A nanobody against a DUF1987 protein from Crocinitomix

The surface that the nanobody covers consists of a helical face, where hydrophobic side chains lie among acidic ones, together with a neighboring loop and a strand near the amino terminus. It belongs to a DUF1987 domain-containing protein from Crocinitomix, and the sequence used may be a single domain of that protein.

Target sequence: MDVITEGSKRTPKIRADFDDGIIEISGISLPENAYDYFLPLHELLDNYITNPRERTTLNFKMEYLNTGSALSVRNLILKLNNKLPKGTLDVNWFYELDDIDILETGQELASLFDNCTFQYIEVDEF

Starting nanobody: QVQLVESGGGLVQAGGSLRLSCAASGSTFSPSAMGWYRQAPGKQREVVATSYSNGYIYYADSVKGRFTISRDNDKNTVDLQMNNLKPEDTADYYCRAVLLDGGGIEYYYWGQGTQVTVSS

Predicted starting complex, target first:
Amino acid sequence: MDVITEGSKRTPKIRADFDDGIIEISGISLPENAYDYFLPLHELLDNYITNPRERTTLNFKMEYLNTGSALSVRNLILKLNNKLPKGTLDVNWFYELDDIDILETGQELASLFDNCTFQYIEVDEF
Amino acid sequence: QVQLVESGGGLVQAGGSLRLSCAASGSTFSPSAMGWYRQAPGKQREVVATSYSNGYIYYADSVKGRFTISRDNDKNTVDLQMNNLKPEDTADYYCRAVLLDGGGIEYYYWGQGTQVTVSS
Repeated sequence: MDVITEGSKRTPKIRADFDDGIIEISGISLPENAYDYFLPLHELLDNYITNPRERTTLNFKMEYLNTGSALSVRNLILKLNNKLPKGTLDVNWFYELDDIDILETGQELASLFDNCTFQYIEVDEF
Repeated sequence: QVQLVESGGGLVQAGGSLRLSCAASGSTFSPSAMGWYRQAPGKQREVVATSYSNGYIYYADSVKGRFTISRDNDKNTVDLQMNNLKPEDTADYYCRAVLLDGGGIEYYYWGQGTQVTVSS
């Protein structure tokens, strides 16, 4: 997996393996400009969708999301949901056992998409 | 408005090198991305390399190890050093810049292009 963005205490780590169709976003997302922060991933995905793998997996291991980040995450999933062949997108939404806010955010996002398998995966802690 | 001006294209023999340069003029700006695309006759425009403001650099598989992108934020320039050139690198090469406004709207700026021809 290549590291696209290392992340920090306030910004998520973004990793991708486009040969295997796996993208992972993890950590705390409070960037000052979420659009700028997610731009590299958006453009890499624009290229990826022209010749995608048989299956594509998005893993979200978010400890916290501000509003701008939630919109950026929505737009990332929407891009793949709308552009990938039918039935080829898996979205795995990881959440810590006691983090109802993250789980509910995933549930709200999942209601917006019609071309992916959206799963909720409980963990003890990240 | 932002204008992008490419230079450095030309005719070169296979195995040779060229350095493309792109300068932004007309305003002060801090682009979120600057990079190079190319379009060969009869083909779609494709990304060659992109330098992002966070330090991430993307290279197309076809140019990895042969091309190097570099960015000078003080001069608002982006260069593409092209080594070990092959006939399949023959194309029009376009500089691109991406700016984001405070609302997340993406503004794309393109240069006019510079022709690279690699002969056998």

Every structure and every effect on binding described here is a computed judgment, not a measurement. Residues are numbered sequentially along each chain, not by an antibody scheme.

In the starting model, S32 in the binder's CDR1 loop hydrogen-bonds to target D36. CDR2 meets the helix and strand through Y52, N54, Y56 and Y58, while CDR3 brings R96, V98 and L100 to the helix. Each variant makes one edit to the best design so far, called the template, and is compared with it.

Y52W enlarges a binder tyrosine that rests on target P40 and E43 and hydrogen-bonds to E43. The edit is a large predicted loss for binding. No reliable pose emerges, possibly because the indole is too bulky and lacks the hydroxyl that suits the glutamate.

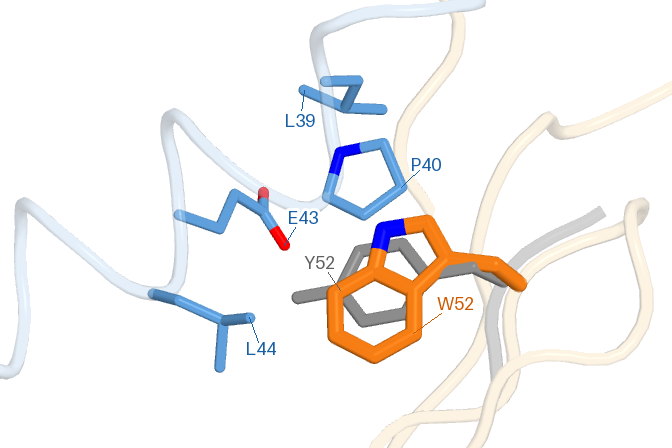
Y52W laid onto the template's pose, with the old side chain gray, the new one orange, and target L39, P40, E43 and L44 blue. These views use one predicted model apiece and draw its polar contacts as dashes; the text counts only contacts that most of the models share.

Y52H puts a smaller ring in place of the same tyrosine over target P40 and E43. It leaves the predicted hold far looser, and the binder again cannot be placed with confidence. Since neither a larger nor a smaller ring serves, the site probably needs tyrosine's particular pairing of a flat surface with a far-reaching hydroxyl.

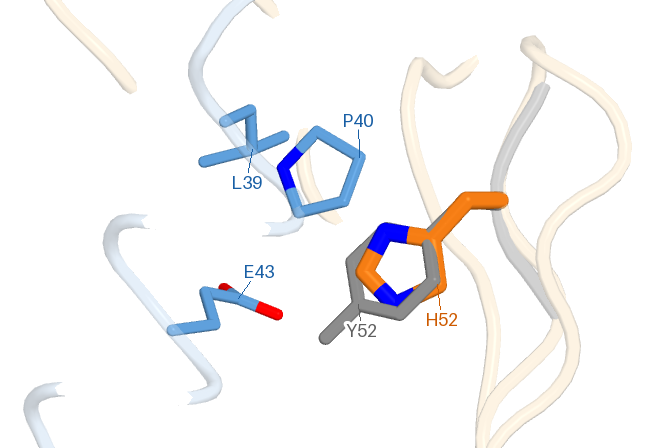
Y52H laid onto the template's pose, with target L39, P40 and E43.

Y108F removes the hydroxyl from a CDR3 residue that only grazes target E43. Were the binder to take it on, the expected result would be essentially no change in binding. The phenylalanine grazes E43 too, and binder L100 slips off target L39. The hydroxyl appears dispensable, but the template stays as it is.

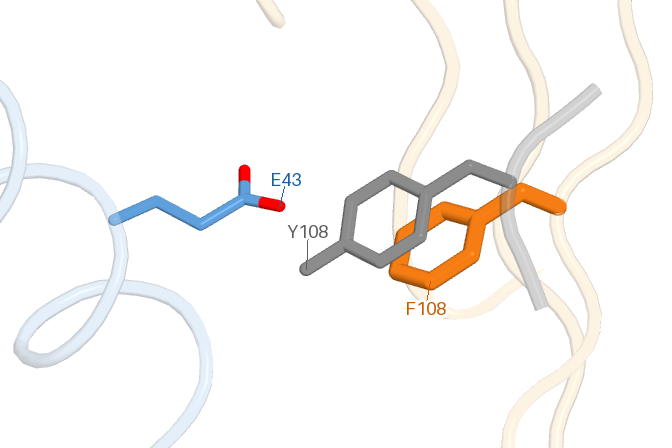
Y108F beside target E43.

P31I replaces a CDR1 proline that has no steady contact with the target. The edit is a predicted gain for binding and enters the template. The isoleucine makes no steady contact either, but binder N54 trades its hydrogen bond to target T5 for one to the backbone of Y37, and both N54 and Y56 settle against target P40. Releasing proline's backbone constraint may let the loops seat differently.

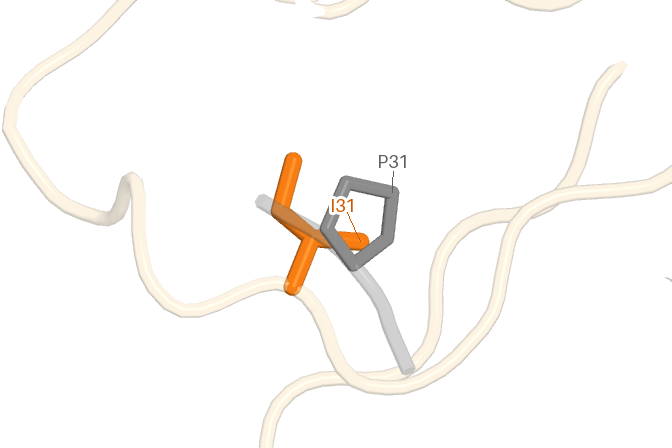
P31I, with no target residue near enough to draw.

F29S exchanges a CDR1 phenylalanine, also without a steady target contact, for a small polar residue. It leaves the modelled hold about as it was and is not kept. The serine finds no partner, which suggests that this side chain has little part in recognition.

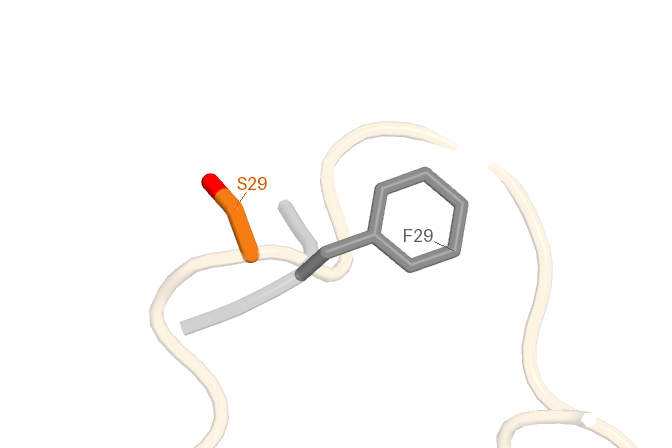
F29S, with no target residue near enough to draw.

R96N removes the CDR3 arginine that forms a salt bridge with target E43. The predicted result is a severe loss of binding, with no dependable pose. Asparagine is short and neutral, so it presumably can neither reach the carboxylate nor offset its charge.

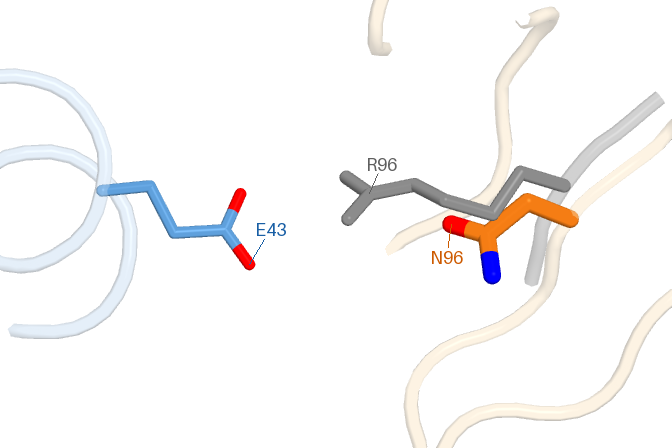
R96N with target E43.

S32N lengthens the binder serine that hydrogen-bonds to target D36. The edit is computed to be binding-neutral and is set aside. Asparagine keeps the bond, although binder N54 loses its contacts with target Y37 and P40. Either small hydrogen-bond donor seems able to satisfy the aspartate.

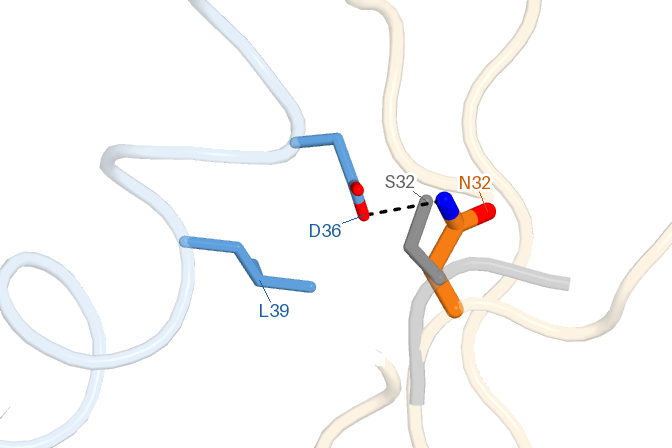
S32N with target D36 and L39.

Y56F takes the hydroxyl from a CDR2 tyrosine lying against target I4, P40 and L44. It leaves the predicted hold looser. The ring keeps those partners, while binder N54 lets go of target Y37 and P40. The hydroxyl may help to position the loop, though it has no steady hydrogen bond to the target in this template.

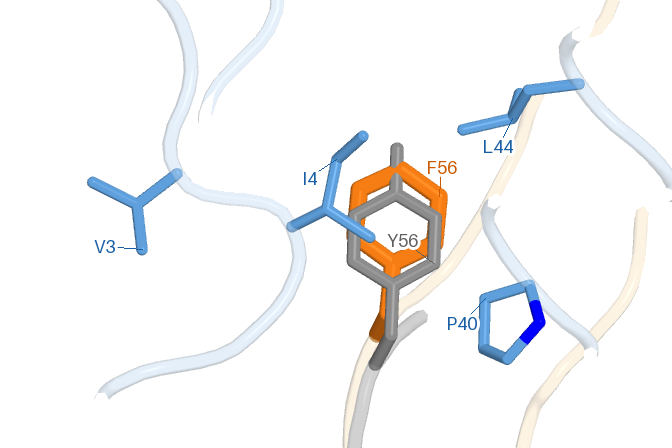
Y56F with target V3, I4, P40 and L44.

Y58V shortens the binder side chain that covers target L44. Were the binder to adopt it, a loss of binding would be expected. Valine still meets L44, but binder N54 and Y56 give up contacts around target Y37 and P40 for hydrogen bonds to the strand at D2, I4 and T5. A small branched group probably covers the leucine less well than a broad ring.

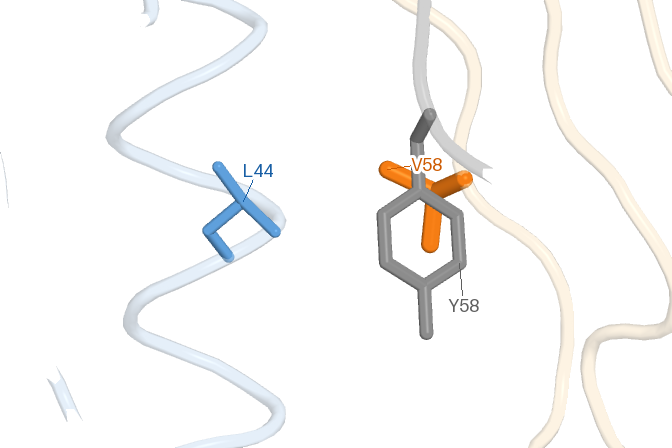
Y58V with target L44.

E106P replaces a CDR3 glutamate that only brushes target L39. The edit is a large predicted gain for binding and joins P31I in the template. The proline lies against target Y35. Binder N54 and Y56 now hydrogen-bond to target T5 and D2 respectively, and their contacts around Y37 and P40 disappear. Proline rings sit well on aromatic faces, and this one may also stiffen CDR3 while removing a negative charge near an acidic surface.

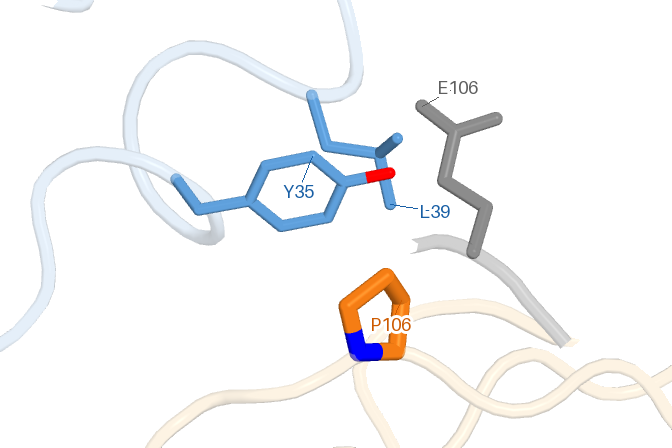
E106P with target Y35 and L39.

G104N adds a side chain to a CDR3 glycine in marginal contact with target N33. It leaves the computed hold looser than the template's. The asparagine merely skims target N33 and Y35, and binder Y56 loses its bond to target D2. The loop may rely on a backbone shape that glycine adopts most easily.

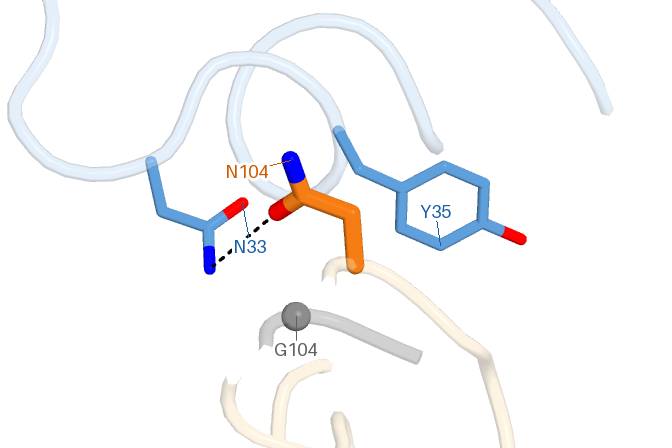
G104N with target N33 and Y35, the old binder laid onto the new pose.

Y56K replaces the binder tyrosine that now hydrogen-bonds to target D2 and rests on I4 and L44. The predicted result is a heavy loss of binding, and no trustworthy pose is found. Although the target is acidic, lysine would probably bring its charge into a partly hydrophobic patch while giving up both ring and hydroxyl.

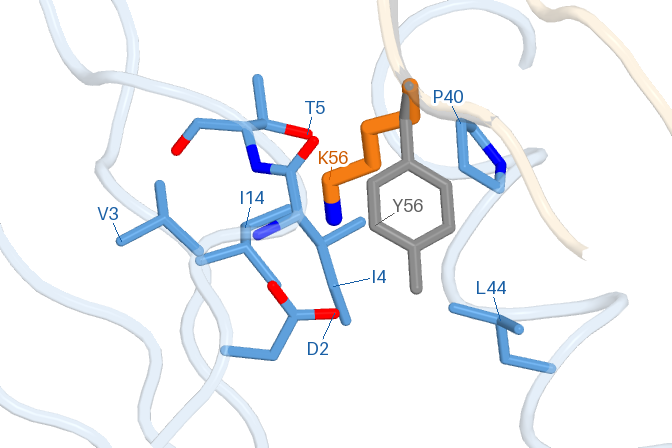
Y56K laid onto the template's pose, with target residues including D2, I4, P40 and L44.

P106V puts valine in place of the binder proline on target Y35. The edit is a modelled loss for binding. Valine still touches Y35, while binder Y52 loses a contact with target L39. Hydrophobic contact alone therefore seems not to account for proline's advantage.

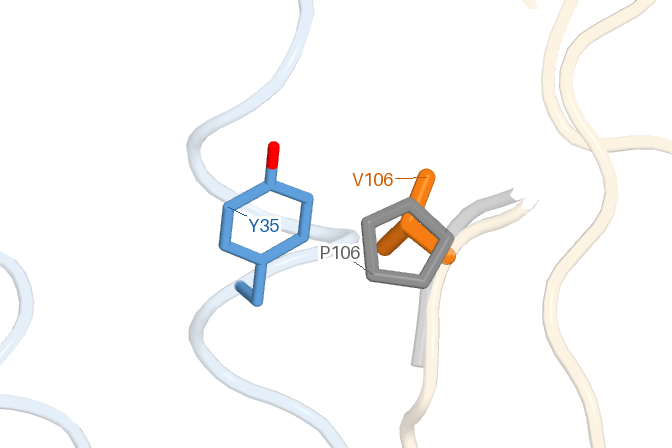
P106V with target Y35.

S32F sets an aromatic ring where the binder serine hydrogen-bonds to target D36. It leaves the predicted hold much looser, with the binder's placement uncertain. Unlike serine and asparagine, phenylalanine offers the aspartate no side-chain donor, and its bulk probably crowds the helix.

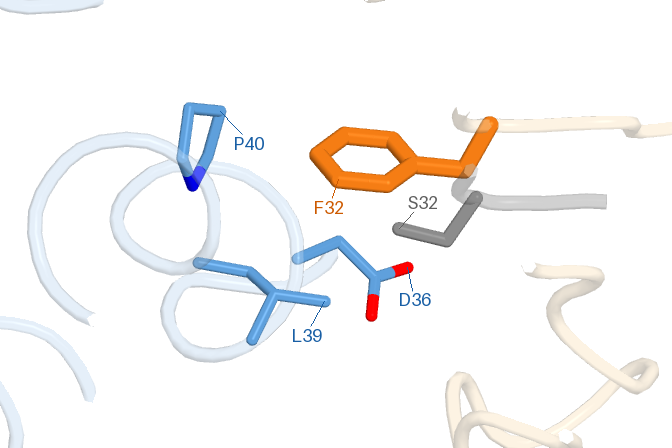
S32F with target D36, L39 and P40.

P106A reduces the binder proline beside target Y35 to alanine. Were the binder to take it on, the expected result would be weaker binding. Alanine retains the Y35 contact and nothing shifts elsewhere, so the contacts do not explain the loss. Together with valine, it points to proline's backbone restraint as the likely benefit.

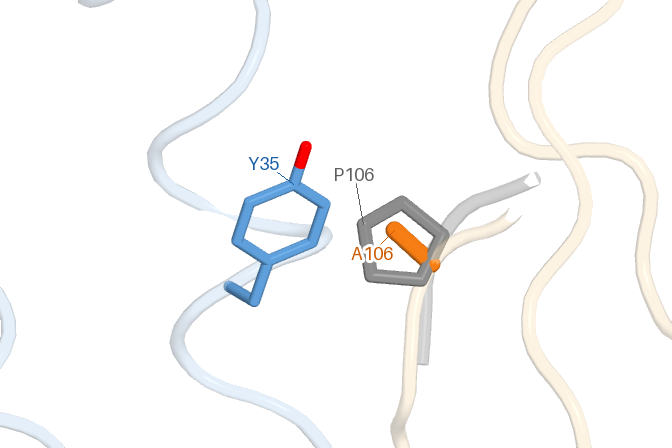
P106A with target Y35.

Y56S keeps a hydroxyl but removes the ring from the binder residue that engages target D2, I4 and L44. The edit is predicted to be about neutral and is not carried forward. Serine hydrogen-bonds to target T5 and the I4 backbone and touches P40. Binder N54 gains contacts with target Y37 and P40, while binder P106 leaves Y35. New polar bonds seem to compensate for the ring, and a hydroxyl is what serine and tyrosine share and phenylalanine and lysine lack.

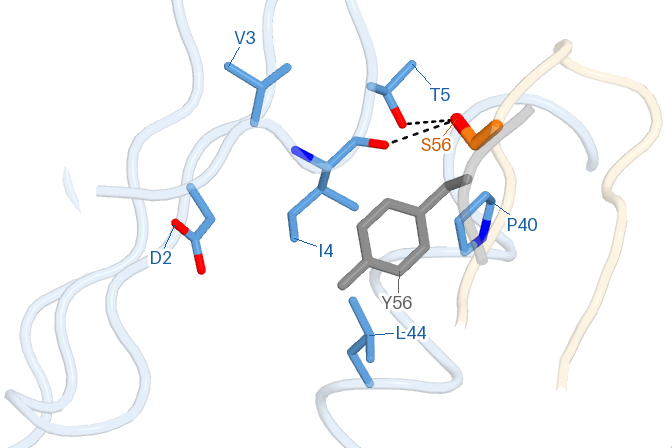
Y56S with target D2, V3, I4, T5, P40 and L44.

L100A trims a CDR3 leucine that leans on target D36. It leaves the modelled hold looser. The alanine and binder S32 now touch target Y35, binder S53 meets D36, and binder N54 switches its hydrogen bond from T5 to the Y37 backbone. Binder Y56 and P106 lose target D2 and Y35 respectively. Leucine's bulk may act as a spacer that keeps the loops in register.

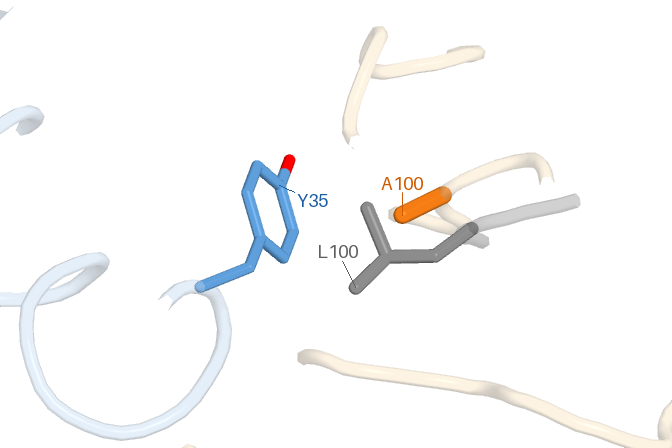
L100A with target Y35, the old binder laid onto the new pose.

G104L gives a hydrophobic side chain to the binder glycine at the edge of target N33. The predicted result is a loss of binding. Leucine makes only glancing contact with target Y35. Because polar and hydrophobic replacements both fall short, glycine's backbone freedom is the likelier requirement.

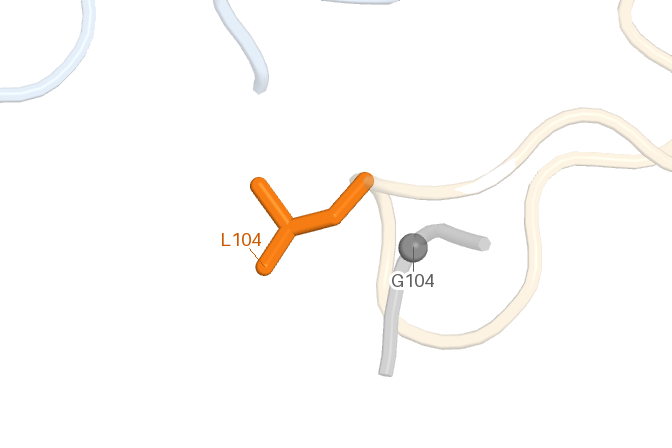
G104L, the old binder laid onto the new pose, with no target residue near enough to draw.

The best design carries P31I and E106P. It is predicted to bind far better than the starting nanobody, and its interface is modelled with confidence.

Final nanobody: QVQLVESGGGLVQAGGSLRLSCAASGSTFSISAMGWYRQAPGKQREVVATSYSNGYIYYADSVKGRFTISRDNDKNTVDLQMNNLKPEDTADYYCRAVLLDGGGIPYYYWGQGTQVTVSS

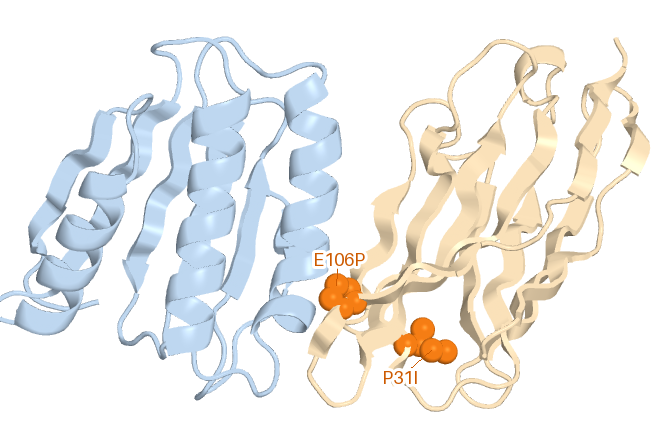
The final complex, with the target pale blue, the binder pale orange, and the side chains from P31I and E106P as orange spheres.

On this target, the predictions favor a binder that meets E43 with both arginine at 96 and tyrosine at 52, and meets D36 with a small donor, serine or asparagine, at 32. Around these polar anchors they favor tyrosine at 58 over target L44 and leucine at 100 against the helix. Binder position 56, beside the strand, does best with a hydroxyl-bearing residue, either tyrosine or serine.

Loop shape also appears to matter, with proline preferred at binder position 106 beside target Y35, glycine at 104, and isoleucine over proline at 31. The predictions disfavor tryptophan or histidine at 52, loss of the arginine at 96, a bulky hydrophobe at 32, lysine or phenylalanine at 56, and smaller side chains at 58 or 100.